The target is the RNA-binding protein KhpA from Chloroflexota.

Target sequence: MRAFLEFIVRALLDDPSAVQIRELRRGPVIRYILKAPPGEMGRLIGREGHLAEAIRQVMRAAAPPHRKVDLRIEPLE

Starting minibinder: MRRYYFELVTSSGRRWRIVLERDGDEVVVRAEDGEELSRYLRSFAEGMVEVNVERRDEERKLEVALRARGPDGRIEELTFRLPLELLEQ

Backbone model:
Amino acid sequence: MRAFLEFIVRALLDDPSAVQIRELRRGPVIRYILKAPPGEMGRLIGREGHLAEAIRQVMRAAAPPHRKVDLRIEPLE
Amino acid sequence: MRRYYFELVTSSGRRWRIVLERDGDEVVVRAEDGEELSRYLRSFAEGMVEVNVERRDEERKLEVALRARGPDGRIEELTFRLPLELLEQ
């Protein structure tokens, strides 16, 4: 999952090295948090959130049936 | 070190071969014409309107089809098949 998110970040952002990817396990749910510079957030979210939703659909489809994945995109402070 | 391969194919017939190399916590993305690919993907993402994802357990692949509306109003399609190992931890 992390390698897939790294691909997305490197493909879409001007400064992919500034992005932080954290993985948190919360019971049956694994949460990935992408922290990106505020000026690049829109490139990860896309118009009307379509890109972020597409990324989530790929992640959900790859996850085992008994496990859920969650993606959060947050501004880097 | 592990390597993962997949190919991005557009409805117009353009193709990019992607190699992801993972060594511990480090991930390196390699692609021919990587700057052209990034420019294409950024433009595609701006117009994206639809995603379809299908899991193929027998082939151990995830089939992804993305559709975007270009500036001329036409729908472009981008397809790729991700090895499930790439998405596993």

All structures and effects on binding described here come from computation, and none has been measured.

## Design 1: p.Arg42Leu and p.Leu86Met

In the starting binder, our first reference, Arg42 hydrogen-bonds to the backbone of target Leu12 and Leu13 and forms a salt bridge with target Asp14. Binder Leu86 rests on target Ala3 and makes a backbone hydrogen bond with target Met1.

Predicted binding under these changes is severely impaired, and the binder cannot be placed reliably. Leucine has none of arginine's polar chemistry, which makes position 42 the likelier cause, though neither change is tested alone.

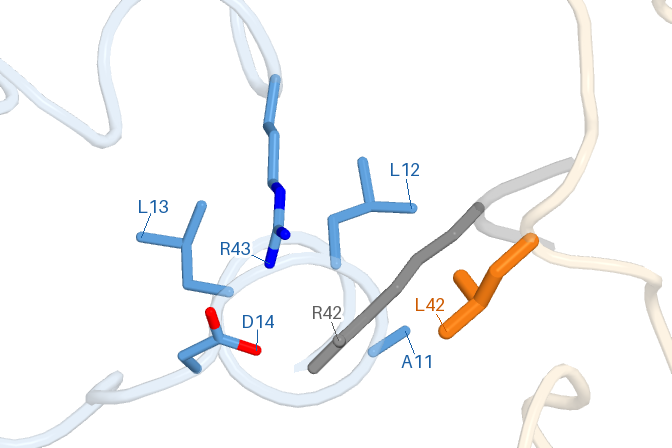
p.Arg42Leu laid onto the earlier pose near target Leu12, Leu13 and Asp14, with the old side chain gray, the new one orange and target residues blue. In every panel, a dashed line is a polar contact in that particular model; some don't hold up in repeat predictions, and the text doesn't count them.

## Design 2: p.Ile18Val and p.Leu41Tyr

Binder Ile18 lies against target Phe7, while binder Leu41 only grazes target Phe7, Ala11 and Leu12.

With these changes, the binder likely ranks far below the reference, and no trustworthy complex emerges. Valine may leave a gap beside target Phe7, or the bulky tyrosine may crowd that hydrophobic patch.

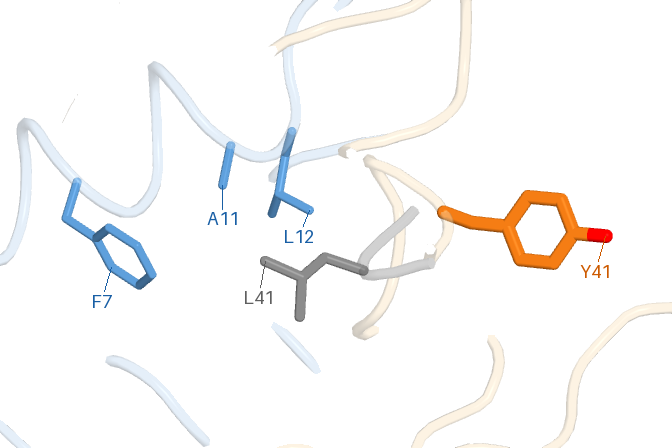
p.Leu41Tyr laid onto the earlier pose beside target Phe7, Ala11 and Leu12.

## Design 3: p.Gly47Tyr

Gly47, in the binder's first helix, has no consistent contact with the target.

This variant is predicted to be the stronger binder and becomes the reference. The tyrosine merely brushes target Arg47, so contacts explain little of the gain. Replacing a flexible glycine may steady the helix.

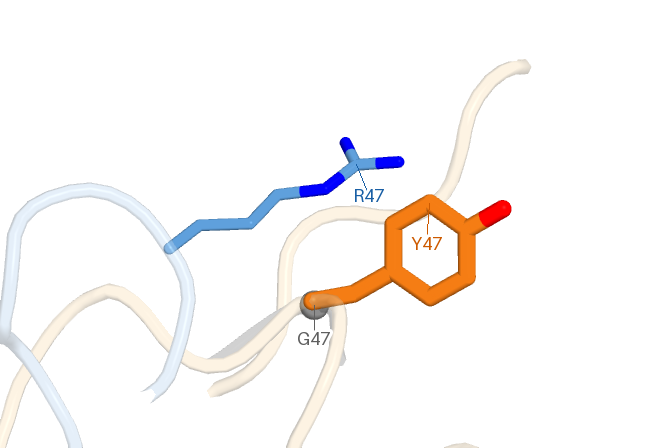
p.Gly47Tyr beside target Arg47.

## Design 4: p.Arg22Val and p.Val49Glu

Both binder residues are peripheral: Arg22 skims target Ala3, and Val49 skims target His50.

Modelled recognition of the target is better, and both changes carry forward. Binder Val22 remains marginal, but Glu49 settles against target His50, and binder Ala45 now meets target Leu12. A longer, acidic side chain plausibly suits the neighborhood of target His50 and Arg47, although the credit cannot be divided.

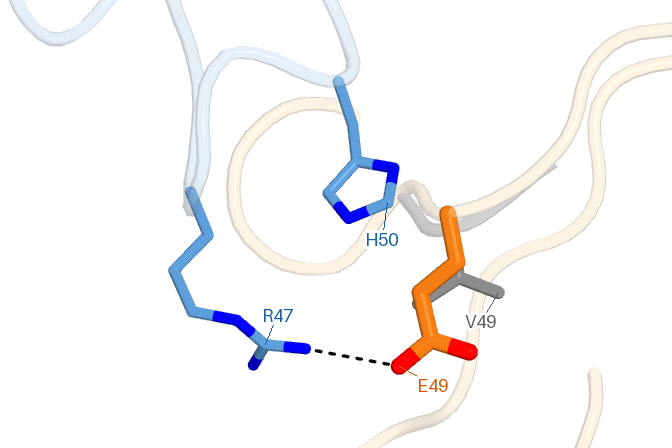
p.Val49Glu with target Arg47 and His50.

## Design 5: p.Glu49Val and p.Leu62Val

Binder Glu49 leans on target His50, and binder Leu62 covers target Val58 and Ala61.

The predicted grip neither tightens nor loosens, so the reference stands. Both valines reach the target only faintly. Binder Val51 also loses target Gln57, and binder Val53 loses target Ala61. These contacts seem dispensable, which cautions against treating binder Glu49 as essential.

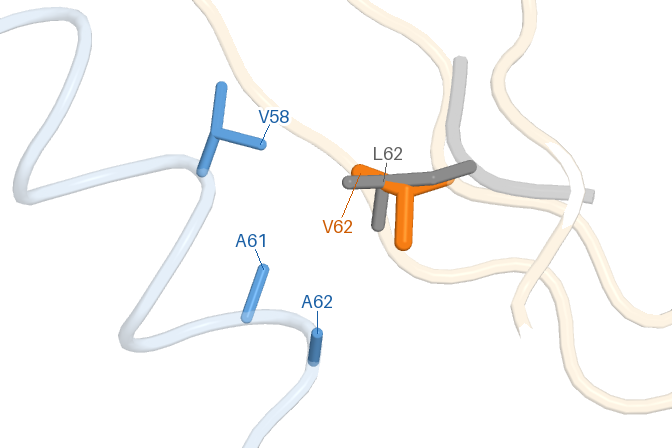
p.Leu62Val near target Val58, Ala61 and Ala62.

## Design 6: p.Phe6Leu and p.Ser38Leu

Binder Phe6 sits against target Phe7. Binder Ser38 has only glancing contact with target Arg10 and Ala11 in this reference.

The pair yields a binder expected to grip about as firmly, and it is not kept. Binder Leu6 still meets target Phe7, now joined by binder Phe80, and Leu38 rests on target Ala11. Binder Arg42 trades its hydrogen bond to the target's Leu12 backbone for one to Ala11. Hydrophobic cover, rather than an aromatic ring specifically, may be what position 6 supplies.

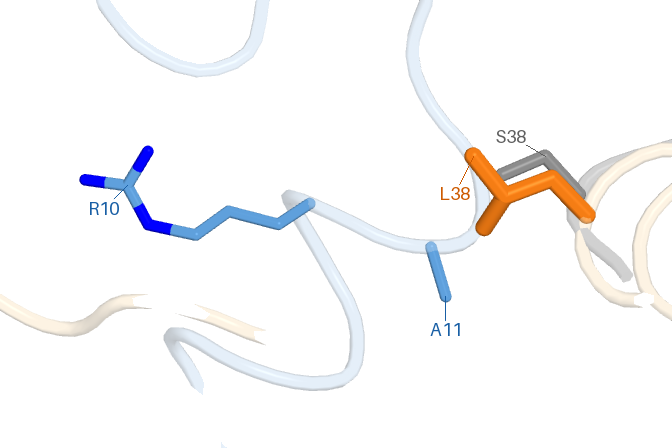
p.Ser38Leu next to target Arg10 and Ala11.

## Design 7: p.Leu20Ser and p.Glu46Arg

Binder Leu20 is another partner of target Phe7, and binder Glu46 lies just within reach of target Arg47.

Computed binding is impaired, and the changes are dropped. Binder Ser20 leaves target Phe7 and only grazes target Ala3, while binder Leu86 loses its backbone bond to target Met1. Serine probably uncovers hydrophobic surface. Binder Arg46 also puts a positive charge near target Arg47, so either change could contribute.

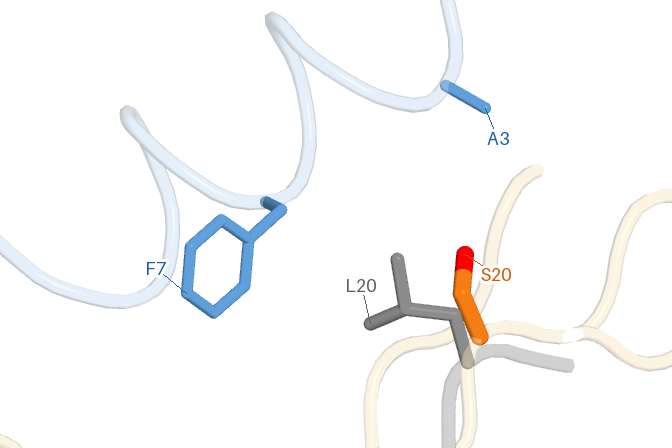
p.Leu20Ser with target Ala3 and Phe7.

## Design 8: p.Ala45Phe

Ala45, in the binder's first helix, fits against target Leu12.

This variant is predicted to be much the weaker binder and is set aside. The phenylalanine reaches target Leu12 and Leu51, but the interface shifts. Binder Leu20 picks up target Arg10 and Ala11, while binder Val27 loses target Ala3, Glu6 and its backbone bond to Arg10. The likely reading is that the ring outgrows the available space and displaces the binder's sheet.

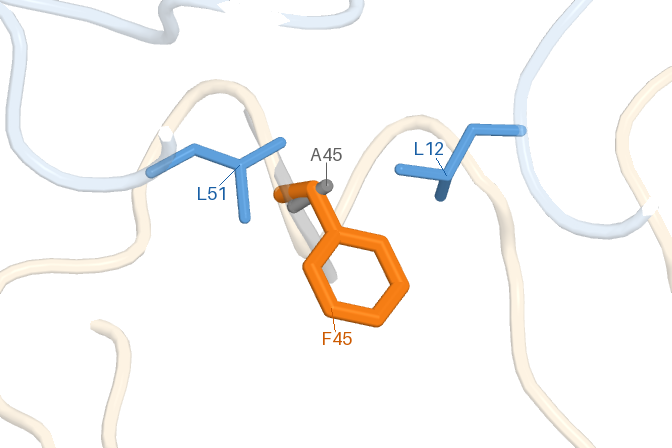
p.Ala45Phe against target Leu12 and Leu51.

## Design 9: p.Ser38Asn and p.Leu62Val

Binder Ser38 hovers at the edge of target Arg10 and Ala11, and binder Leu62 contacts target Val58 and Ala61.

Recognition is predicted to be better, making this the new reference. Binder Asn38 nestles against target Ala11, whereas Val62 only skims target Ala61 and Ala62, and binder Val53 loses target Ala61. Since p.Leu62Val brings no net gain in design 5, asparagine is the more tempting explanation, but it is not isolated. Reaching target Ala11 cannot be the whole story, because leucine does that in design 6.

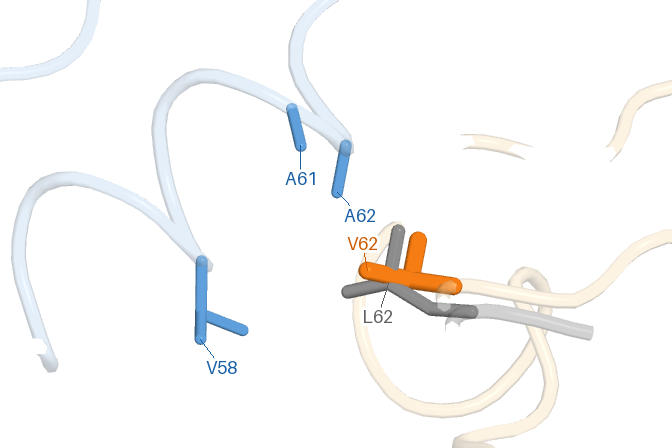
p.Leu62Val alongside target Val58, Ala61 and Ala62.

## Design 10: p.Phe6Lys and p.Asp25Asn

Binder Phe6 presses on target Phe7, and Asp25, in a binder loop, lightly touches target Arg2.

The modelled grip loosens sharply, and neither change is kept. Binder Asn25 makes fuller contact with target Arg2, but Lys6 has no stable partner, and binder Ile18 also loses target Phe7. With leucine tolerated at position 6 in design 6, a charge in this hydrophobic cluster is the main suspect. Removing the acid near target Arg2 could matter too.

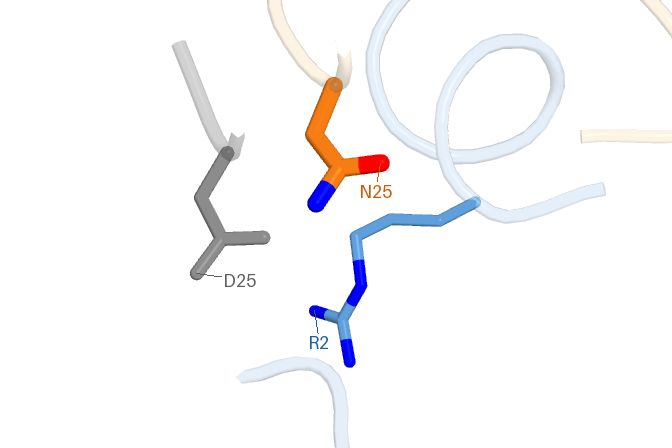
p.Asp25Asn beside target Arg2.

## Design 11: p.Glu46Ile and p.Leu84Asn

Binder Glu46 is in marginal contact with target Arg47. Leu84, in the binder's second helix, lies on target Ala62.

These changes yield a binder predicted to grip far less firmly, with no dependable binding pose, so the reference stays. Asparagine removes a hydrophobic contact and is a poorer helix former, while isoleucine removes an acid near target arginines. Either could be responsible.

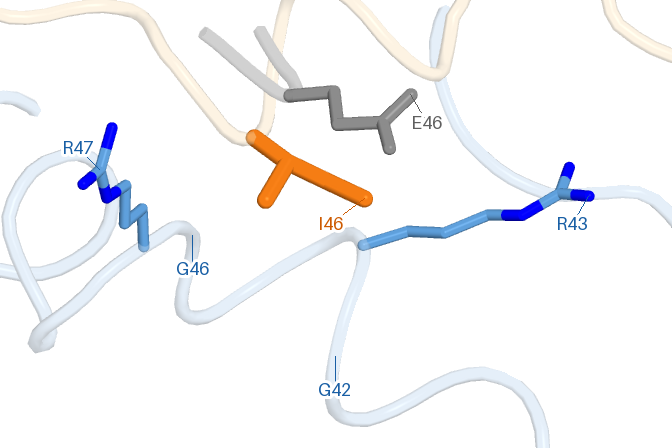
p.Glu46Ile near target Gly42, Arg43, Gly46 and Arg47.

## Design 12: p.Thr79Val

Thr79, on the binder's sixth strand, makes no lasting contact with the target.

Predicted binding is preserved, and the reference is unchanged. Valine stays clear of the target too. It shares threonine's branched shape and suits a strand, so it probably disturbs little.

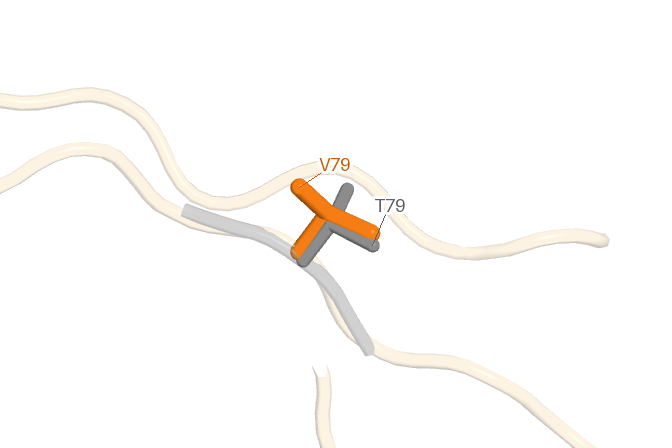
p.Thr79Val, with no target residue close enough to be drawn.

## Design 13: p.Asn38Glu and p.Tyr47Asp

Binder Asn38 rests on target Ala11, and binder Tyr47 brushes target Arg47.

With this pair, the binder likely ranks alongside the reference, which is retained. Binder Glu38 only skims target Arg10 and Ala11, but salt bridges appear between binder Asp47 and target Arg47, and between binder Asp25 and target Arg2. They may offset the lost packing or, being exposed, add little. Position 47 apparently need not be aromatic.

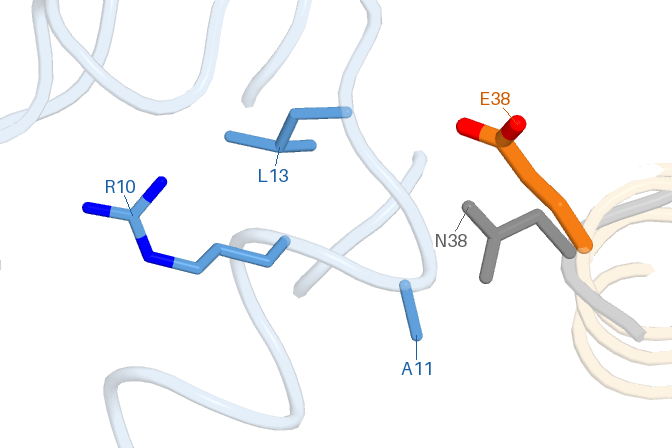
p.Asn38Glu near target Arg10, Ala11 and Leu13.

## Design 14: p.Leu8Glu and p.Leu87Ile

Binder Leu8 borders target Phe7. Binder Leu87 sits among target Met1, Phe4, Val58 and Ala62, and bonds to the Met1 backbone.

This variant is computed to be by far the weaker binder and is not adopted. Binder Ile87 keeps those contacts except target Val58, while Glu8 stays at the fringe of target Phe7. Binder Asn38 loses target Ala11, and binder Leu86 its bond to target Met1. A charge beside the hydrophobic patch may be costly, as may isoleucine's different branching.

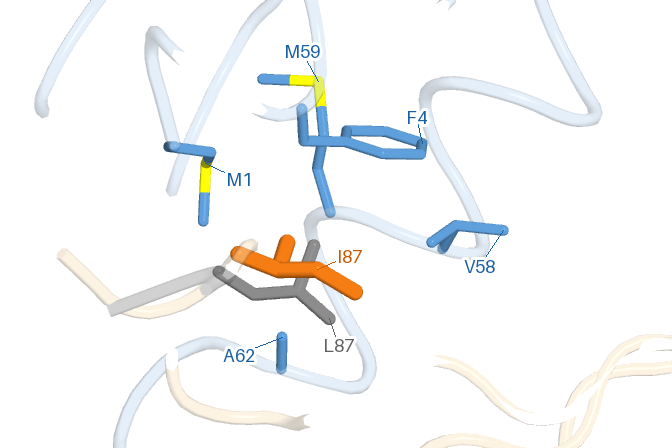
p.Leu87Ile among target Met1, Phe4, Val58, Met59 and Ala62.

## Design 15: p.Glu49Ser and p.Leu86Tyr

In this reference, binder Glu49 contacts target His50 and forms a salt bridge with target Arg47. Binder Leu86 touches target Ala3 and bonds to the target's Met1 backbone.

Predicted recognition is much poorer, and the pair is discarded. Binder Ser49 keeps the histidine contact but loses the salt bridge. Binder Tyr86 gives up target Met1 and hydrogen-bonds to the backbone of target Ala3 and Phe4, while binder Leu87 slips off the Met1 side chain. Because valine is tolerated at position 49 in design 5, I suspect the tyrosine unseats the binder's second helix.

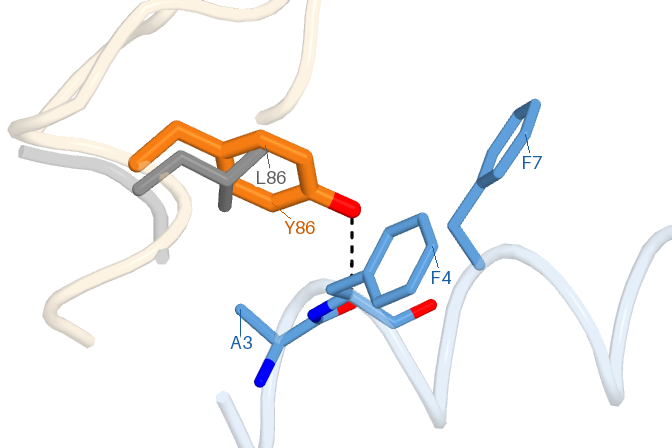
p.Leu86Tyr with target Ala3, Phe4 and Phe7.

## Design 16: p.Leu66Pro and p.Leu87Ala

Leu66, on the binder's fifth strand, grazes target Ala54. Binder Leu87 fills the space between target Met1, Phe4, Val58 and Ala62.

The expected grip loosens greatly, so the reference remains. Binder Pro66 has no regular contact, and Ala87 loses target Phe4, Val58 and the backbone bond to Met1. Alanine probably leaves a cavity, while proline, lacking a backbone NH, may disrupt the sheet.

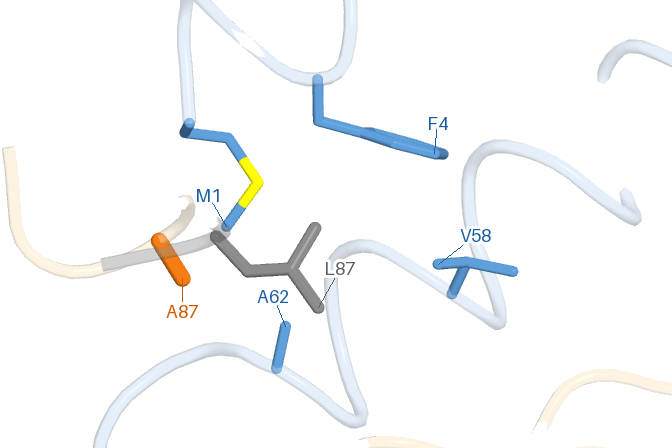
p.Leu87Ala amid target Met1, Phe4, Val58 and Ala62.

## Design 17: p.Val27Lys and p.Asn38Phe

Binder Val27 lies on target Ala3 and Glu6, and binder Asn38 on target Ala11.

The pair yields a binder predicted to grip less firmly, and it is not kept. Binder Lys27 trades target Ala3 for Arg2, still touches target Glu6 and gains a backbone bond to target Arg10. Binder Phe38 remains on target Ala11. Lysine may be repelled by the nearby arginines, or the ring may be too bulky, but the contacts do not settle it.

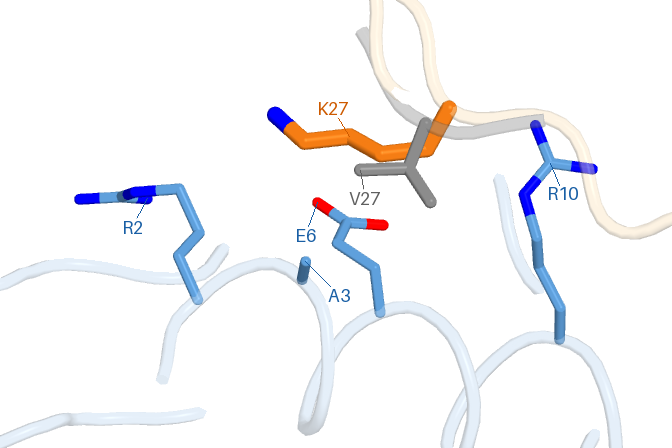
p.Val27Lys with target Arg2, Ala3, Glu6 and Arg10.

## What this target wants

The best binder is design 9, which carries p.Arg22Val, p.Ser38Asn, p.Gly47Tyr, p.Val49Glu and p.Leu62Val. It is predicted to bind far better than the start, with a confidently modelled interface.

Final sequence: MRRYYFELVTSSGRRWRIVLEVDGDEVVVRAEDGEELNRYLRSFAEYMEEVNVERRDEERKVEVALRARGPDGRIEELTFRLPLELLEQ

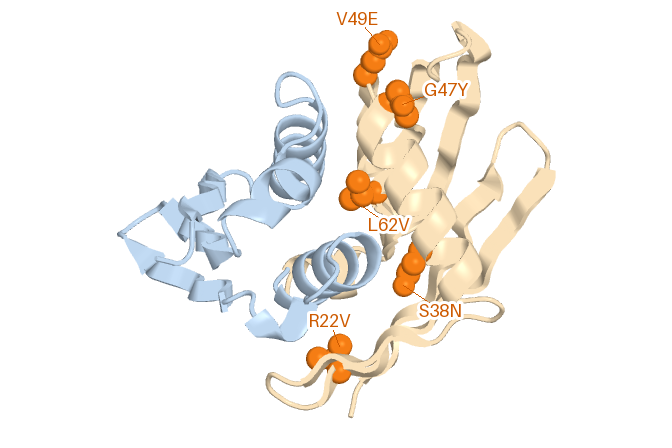
The final complex, with the target pale blue, the binder pale orange and side chains that differ from the start as orange spheres.

The predictions favor hydrophobic side chains at binder positions 6, 18 and 20 around target Phe7, with Val27 and Val29 along the same helix. They also favor keeping binder Leu84, Leu86 and Leu87 against the patch formed by target Met1, Ala3, Phe4, Val58 and Ala62. Binder Met48, Val51, Val53, Arg55, Val64 and Leu82 complete much of the interface, but are never varied.

On the binder's first helix, the models favor arginine at 42 for the target's Leu12 to Asp14 stretch, a small residue at 45, and tyrosine over glycine at 47. Binder positions 38, 49 and 62 seem more forgiving, and acids at 46 and 49 are reasonable beside target Arg47.

Avoid charged or polar residues in the hydrophobic clusters, large rings at binder positions 41, 45 and 86, and proline within a strand. Most of these warnings come from paired changes, and only the one at position 45 is isolated. New contacts alone are a poor guide, since several designs gain them and are still predicted to bind worse.